# Side-chain substitutions in a minibinder against a Sel1 repeat protein

The target was a Sel1 repeat family protein from Tamlana carrageenivorans.

Target sequence: MIIKLINEKNETNTLSISCRVSLSAQEQNLNCSYNIQEALFYLKGSSSVEKNTKKAIQYLKPCVSVGNIEAKLLLGHIYVNNTDNSIVKKGFKLIKEAAKEGNSLAAQKLGVLYKYGTGCNLNYQKAIKWFKKS

Starting binder: MSRELREFLDEARRRYSDPEIHAQADQLERNEERLAAADAELSRRFSREADAIIREYRRRFGGGLSAAQMLRALLLIEASKSRLLLESFFRSQ

The predicted pose of the binder on its target:
């Protein structure tokens, strides 16, 4: 077992990664950090890579299935921007799971979802609660 | 790419024939090149985090990291990059 110690400047974010450092053998073999980076490149597009949401989803789904929190956040983000309400609700669930598992960006996004009632009933008190946890 | 990270990747490939270590080192190198071309500031932040991870592993376990320790460090460095990229993506939204 490797306990990760990071310099003080990056301590909070890197300690978050360190606290989740017990990467499963499956996550290590799947290399979900790589898949997330590919998904991000396809979501943004560039001069060399045309924007392709379907490819981004293809990179994210295997990582969601093994419980990767950052993949849940990113796939949830894609889904809540869909026009189909059933898909938007799936996105809400994914972002809520990631937020409950301690992801700060997911907590911030979940606050926004409650603020506007996206994939859920509008709830300002829950929105404030999750913004404070972000 | 920082000199510390380049030397670490070269060491990993030199010391171990493990195909997963080589794949992780090669992938990290390619993805850093892509990041540096796309966002120099974020590349510099990543380099600082990568260097900190490498220095802490060498301090804690000495300069002779086991294959498992080295693979773990490579995976943590890659996870640091994906976190920085996610943060950047959501700030731009």
């Amino acid at each position: 077992m490797i306990i990760k110690l990071i310099n003080e400047k990056n301590e909070t974010n890197t300690l978050s990664i360190s606290c989740r450092v017990s990467l499963s053998a499956q996550e290590q073999n799947l290399n979900c950090s790589y898949n997330i980076q590919e998904a991000l490149f396809y979501l943004k597009g560039s001069s060399s890579v045309e924007k392709n949401t379907k490819k981004a989803i293809q990179y994210l789904k295997p990582c969601v299935s093994v419980g990767n929190i950052e993949a849940k956040l990113l796939l949830g983000h894609i889904y809540v921007n869909n026009t189909d309400n059933s898909i938007v609700k799936k996105g809400f669930k994914l972002i809520k799971e990631a937020a409950k598992e301690g992801n700060s960006l997911a907590a911030q996004k979940l606050g926004v979802l409650y603020k506007y009632g996206t994939g859920c009933n509008l709830n300002y008190q829950k929105a404030i609660k999750w913004f404070k946890k972000s | 790419m920082s000199r510390e990270l380049r030397e670490f990747l070269d060491e990993a490939r030199r010391r171990y024939s493990d195909p997963e270590i080589h794949a992780q080192a090669d992938q990290l190198e390619r993805n850093e090149e892509r990041l540096a071309a796309a966002d120099a500031e974020l590349s510099r932040r990543f380099s600082r985090e990568a260097d900190a991870i490498i220095r802490e592993y060498r301090r804690r376990f000495g300069g002779g990291l086991s294959a498992a320790q080295m693979l773990r460090a490579l995976l943590l460095i890659e996870a640091s990059k994906s976190r920085l990229l996610l943060e950047s993506f959501f700030r731009s939204q």

All structures and outcomes below were computed by a structure prediction model rather than measured, and real binding may differ.

## Arg34 to Leu, Ile53 to Ala and Leu74 to Ile

This variant underperformed the starting design in silico and was set aside. On the binder's second helix, Arg34 had formed a salt bridge with target Glu38 and rested against Phe41. The shorter, uncharged leucine kept neither contact. That loss was a plausible cause, although the other substitutions, at positions with little or no target contact, could have affected the binder's fold.

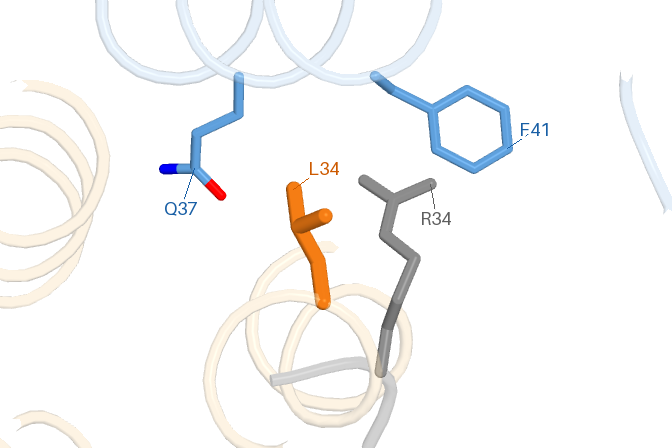
Arg34 to Leu near target Gln37 and Phe41, with the old binder laid onto the new pose (old side chain gray, new one orange, target residues blue). Each close-up shows one of several predicted models, with close polar atoms joined by dashes; some don't hold up in repeat predictions, and the text doesn't count them.

## Tyr57 to Phe

Predicted binding was essentially unchanged, and the starting design remained the parent. Tyr57, on the binder's third helix, had only grazed target Ile2. Without the hydroxyl, the ring settled against target Ile6, an exchange that apparently mattered little.

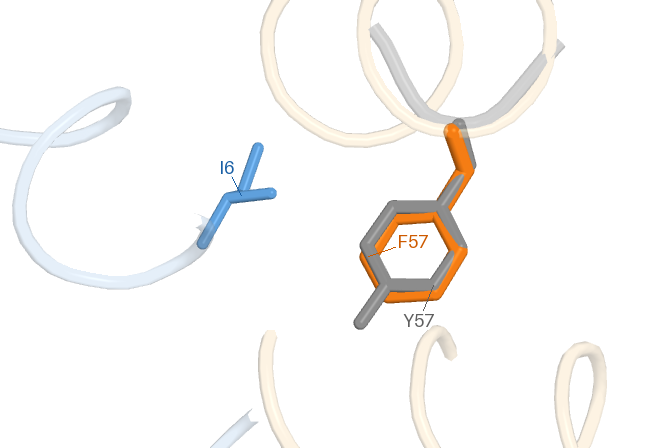
Tyr57 to Phe beside target Ile6, with the old binder laid onto the new pose.

## Ser47 to Ala and Leu75 to Gln

Together these substitutions were predicted to improve binding, and the variant became the parent. Binder position 47, on the third helix, made no lasting target contact in either form. Gln75, on the fourth, brushed target Leu23 and Gln28, where leucine had made no stable contact. The binder also repositioned, but such faint contacts did not explain the gain.

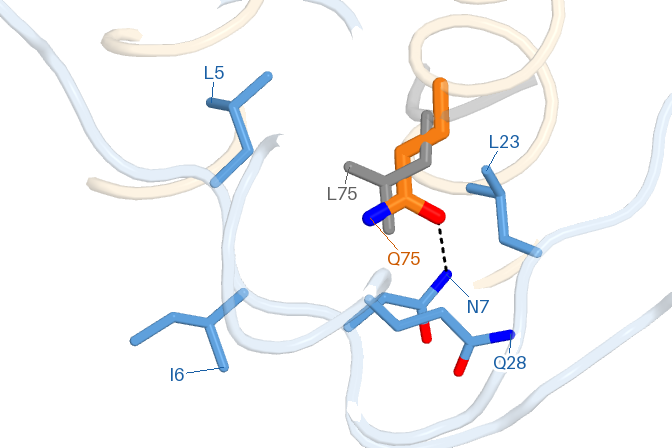
Leu75 to Gln with target Leu5, Ile6, Asn7, Leu23 and Gln28.

## Gln27 to Leu, Gln69 to Tyr and Leu85 to Ser

The variant underperformed its parent in silico by a wide margin and was dropped. Binder Gln27 had lain against target Tyr34, a contact that leucine lost. On the fourth helix, Ser85 hydrogen-bonded to target Gln37 in place of leucine's nonpolar contact, while position 69 stayed clear of the target. Binder Phe90 also parted from target Leu105. The new hydrogen bond may have been poor compensation for the lost packing.

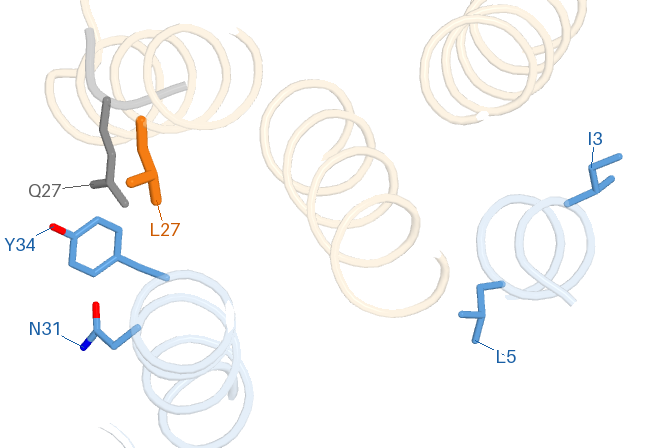
Gln27 to Leu with target Ile3, Leu5, Asn31 and Tyr34.

## Gln75 to Glu, Leu85 to Asp and Phe90 to Glu

These substitutions were predicted to impair binding severely, and none was kept. The model could not place the variant on the target with confidence. In the parent, Gln75 had been marginal, but Leu85 had leaned on target Gln37, and Phe90 had covered target Leu73, Leu74, His77 and Leu105. Burying a carboxylate among leucines costs it its surrounding water, which made Glu90 a likely, though not isolated, contributor.

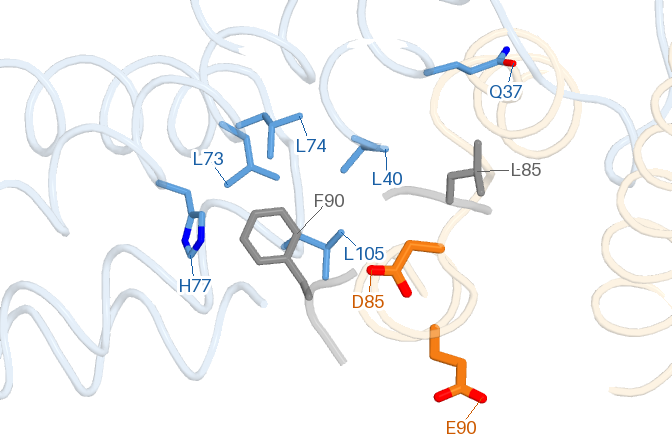
Phe90 to Glu and Leu85 to Asp, laid onto the parent's pose, with target Gln37, Leu40, Leu73, Leu74, His77 and Leu105.

## Asn31 to Trp and Phe89 to Thr

A large impairment of binding was predicted, so the parent stood. Binder Phe89, on the fourth helix, had spanned target Leu40, Leu43, Lys44, Leu74 and His77, whereas threonine reached only Leu40. On the second helix, Trp31 lay against target Gln37 and Phe41 but lacked asparagine's hydrogen bond to Gln37 and its contact with Tyr34. A new salt bridge from binder Asp39 to target Lys44 apparently could not offset these losses.

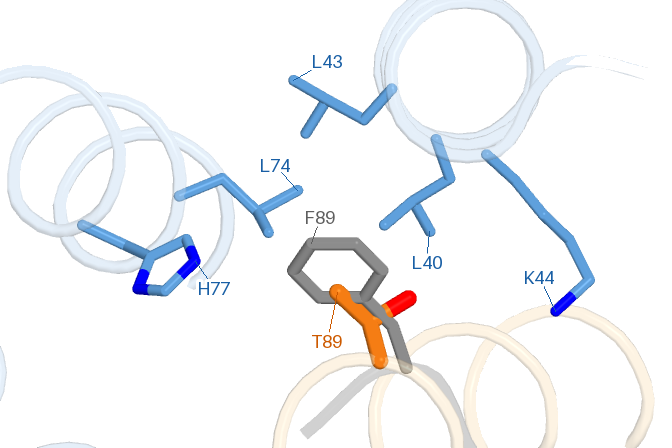
Phe89 to Thr with target Leu40, Leu43, Lys44, Leu74 and His77.

## Gln24 to Tyr, Asn31 to Gln and Glu78 to Ser

This combination outperformed the parent in silico and replaced it. Binder Gln31, a methylene longer than asparagine, kept the contact with target Tyr34 and the hydrogen bond to Gln37, and added hydrogen bonds to Glu38 and the Tyr34 backbone. Binder Tyr24 met target Asn31 from a previously idle position. On the fourth helix, Ser78 gave up glutamate's hydrogen bonds to target Gln37 and only skimmed the surface. The richer contacts of the second helix may have outweighed that loss, but no substitution could be credited alone.

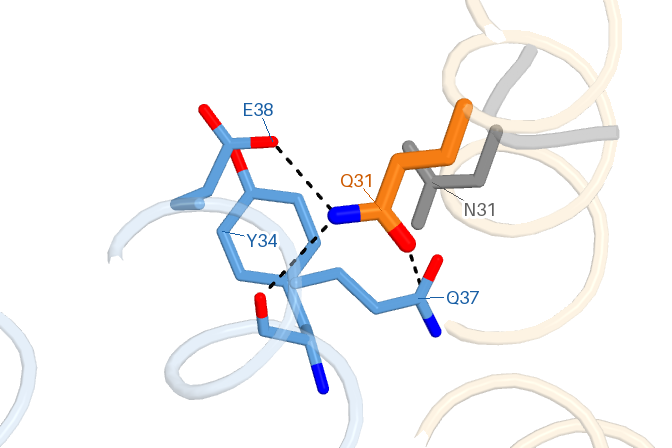
Binder Asn31 to Gln with target Tyr34, Gln37 and Glu38.

## Arg34 to Tyr and Phe89 to Ile

In silico, the variant underperformed badly, and it was discarded. The binder's new Tyr34 touched target Phe41 and Ser46 but could not reproduce the salt bridge to Glu38. Binder Ile89 contacted target Leu40, Leu43 and Lys44, yet fell short of Leu74 and His77. As with threonine, the result suggested that this site needed the reach of a ring, although both variants carried another substitution.

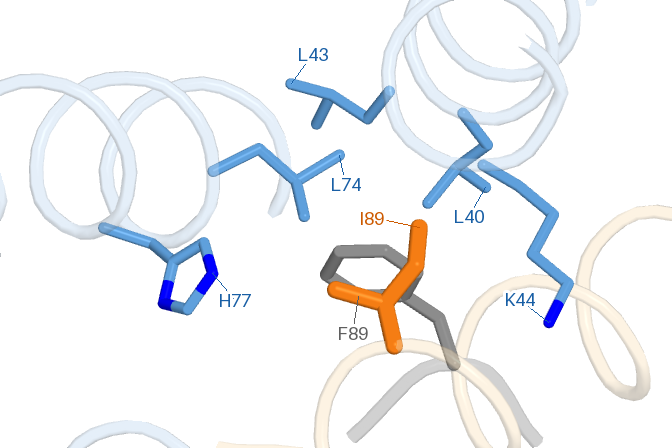
Phe89 to Ile with target Leu40, Leu43, Lys44, Leu74 and His77.

## Arg34 to Leu, Ser78 to Lys and Gln93 to Asn

Binding was predicted to be greatly impaired, and the parent was retained. Binder Leu34 again lost target Glu38 and Phe41, and Asn93, at the end of the binder chain, no longer reached target His77. The long Lys78 pressed against target Ser33, while binder Ser82 lost its packing there, which hinted at crowding between the helices.

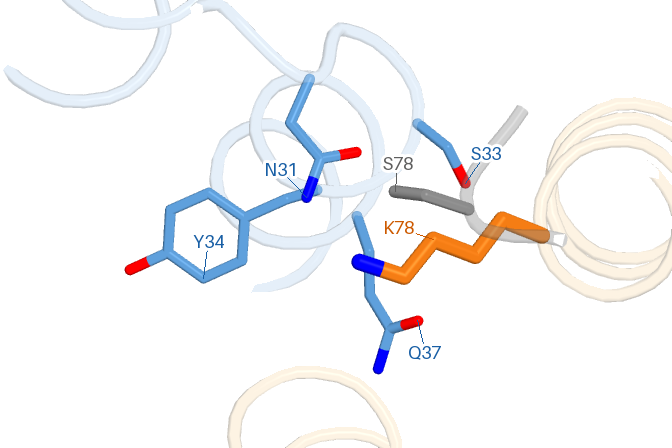
Ser78 to Lys with target Asn31, Ser33, Tyr34 and Gln37.

## Lys81 to Leu

This single substitution was predicted to improve binding and was carried forward. Both side chains lay against target Gln37 from the binder's fourth helix, but leucine did so without bringing a charge to the interface. The binder resettled, and its Ser78 gained hydrogen bonds to target Ser33 and Gln37, although a few other contacts lapsed, including that of binder Gln31 with the target's Tyr34 backbone. A compact nonpolar neighbor may have seated this helix better around Gln37.

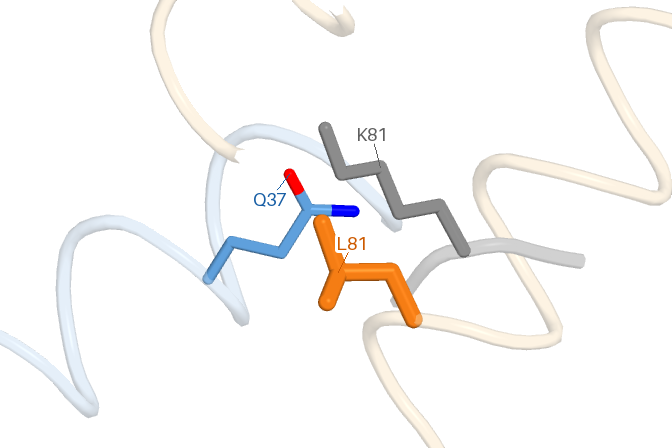
Lys81 to Leu beside target Gln37.

## Arg34 to Tyr, Ser82 to Tyr and Gln93 to Leu

The variant markedly underperformed the new parent in silico and was not kept. Binder Ser82 had hydrogen-bonded to target Gln37 and the Ser33 backbone. Tyrosine traded those bonds for one to Glu70 and contacted Ser33, Ile36 and Gln37, possibly with too much bulk for so close an approach. Binder Tyr34 exchanged target Glu38 and Phe41 for Lys44, while Leu93 preserved the contact with target His77.

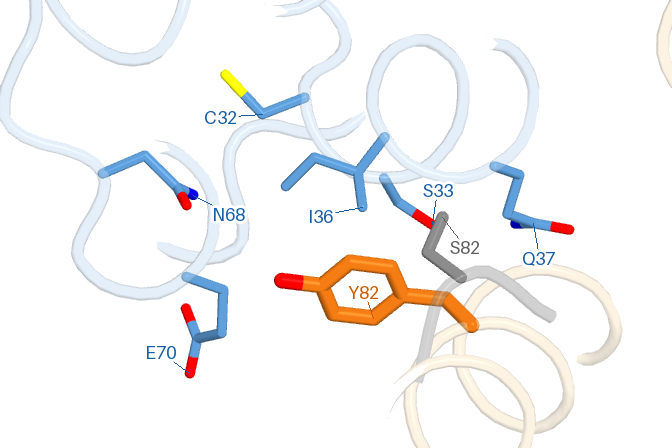
Ser82 to Tyr with target Cys32, Ser33, Ile36, Gln37, Asn68 and Glu70.

## Glu56 to Ala

No appreciable change in binding was predicted, and the parent stayed. Neither side chain engaged the target persistently from this position on the binder's third helix, so the charge appeared dispensable.

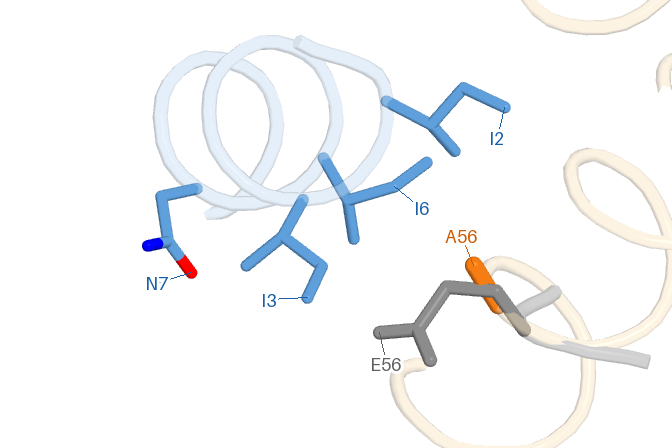
Glu56 to Ala with target Ile2, Ile3, Ile6 and Asn7.

## Arg34 to Met and Tyr57 to Ala

This pair performed on a par with the parent in silico and was not adopted. Binder Met34 lost the salt bridge to target Glu38, but its long, flexible chain kept Phe41 and reached Lys44. Position 57 had no lasting target contact before or after. The salt bridge therefore seemed replaceable, perhaps helped by new contacts from binder Ala23, Tyr24 and Gln27 to target Tyr34.

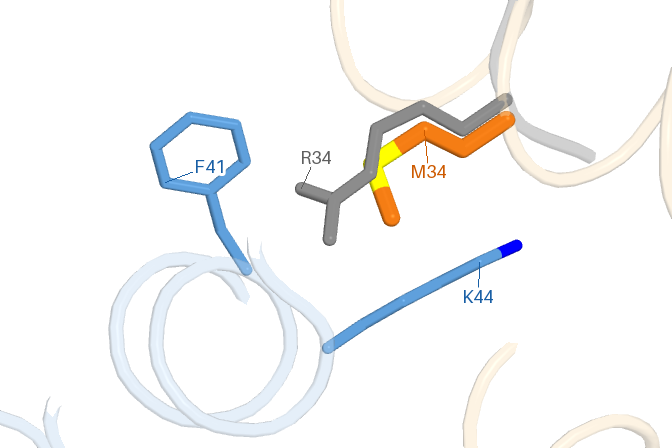
Arg34 to Met with target Phe41 and Lys44, the old binder laid onto the new pose.

## Gln31 to Ala, Glu56 to Arg and Leu85 to Arg

These changes were predicted to impair binding substantially, leaving the parent in place. Binder Ala31 had no amide to hydrogen-bond with target Gln37 and Glu38, and it lost Tyr34 and Phe41. Binder Arg85 reached target Leu40 and the Gln37 backbone but gave up leucine's packing against Gln37 and Phe41. Position 56 still did not engage the target, so the disruption around Gln37 was the likelier cause.

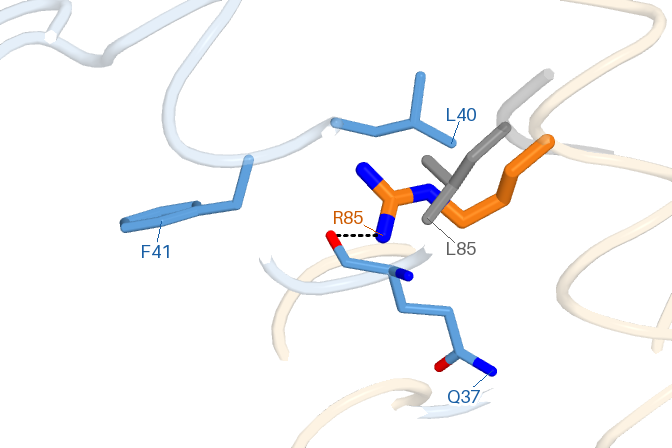
Leu85 to Arg with target Gln37, Leu40 and Phe41.

## Gln27 to Ser and Arg34 to Met

Here the variant underperformed sharply in silico and was rejected. Binder Ser27 still touched target Tyr34 but hydrogen-bonded to Gln37 instead of Asn31, and Met34 held only target Phe41. Binder Tyr24, Arg30 and Gln31 also lost contacts with target Asn31 or Tyr34. Because Met34 had been tolerated alongside Ala57, suspicion fell on the shortening of Gln27, alone or combined with the loss of arginine.

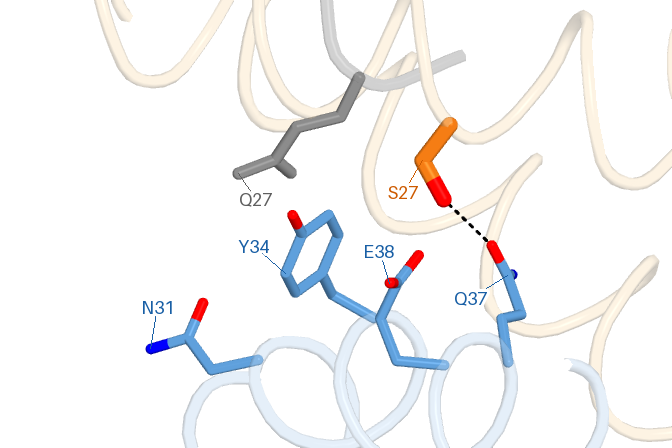
Gln27 to Ser with target Asn31, Tyr34, Gln37 and Glu38.

## Arg72 to Met

Predicted binding remained about level, and the substitution was not retained. On the binder's fourth helix, arginine had made no stable target contact, and methionine merely brushed target Asn10. Binder Ser78 lost its hydrogen bond to target Ser33 at no evident cost.

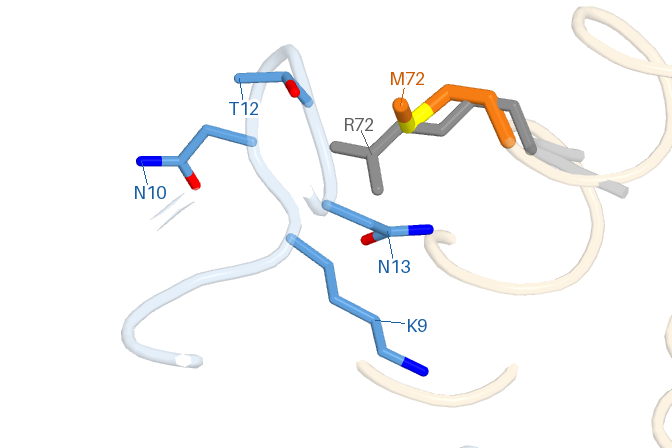
Arg72 to Met with target Lys9, Asn10, Thr12 and Asn13.

## The resulting design

The best design was the variant that introduced Leu81, and it also carried Tyr24, Gln31, Ala47, Gln75 and Ser78. It far outperformed the starting binder in silico, and its interface was modelled with confidence.

Final binder: MSRELREFLDEARRRYSDPEIHAYADQLERQEERLAAADAELSRRFAREADAIIREYRRRFGGGLSAAQMLRALQLISASLSRLLLESFFRSQ

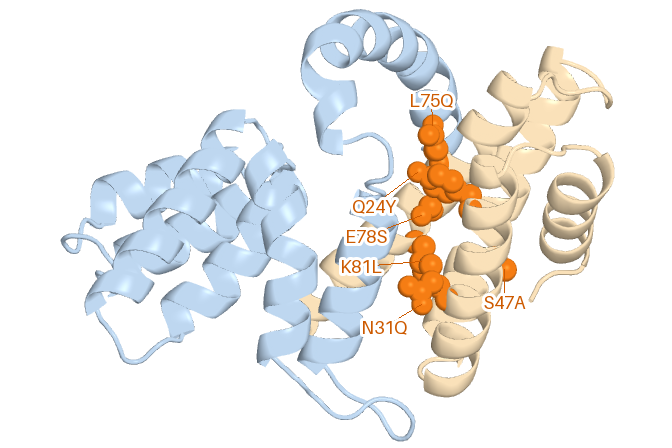
The whole final complex, with the target pale blue, the binder pale orange and the side chains that differ from the start as orange spheres.

## What the predictions favored on this target

The predictions favored a binder that covered the target's nonpolar patch of Leu40, Leu43, Leu73, Leu74, His77 and Leu105 with large hydrophobic side chains, here Leu86, Phe89 and Phe90 on the fourth helix. Around target Ser33 and Gln37, they favored small hydrogen-bonding serines at binder positions 78 and 82, next to leucines at 81 and 85. Of these, only Leu81 was tested in isolation.

On the second helix, the favored side chains were long and able to hydrogen-bond: Tyr24 and Gln27 toward target Asn31, and Gln31 toward target Gln37 and Glu38. Binder position 34 did best with a long, flexible chain against target Phe41, either arginine, which also paired with Glu38, or in one setting methionine. Binder positions 56, 57 and 72 tolerated substitution.

The changes to avoid, all inferred from variants with several substitutions, were a smaller side chain at binder position 89, an acid at 90, polar or charged residues at 85, bulk at 78 or 82, leucine or tyrosine at 34, and loss of the amide at 27 or 31.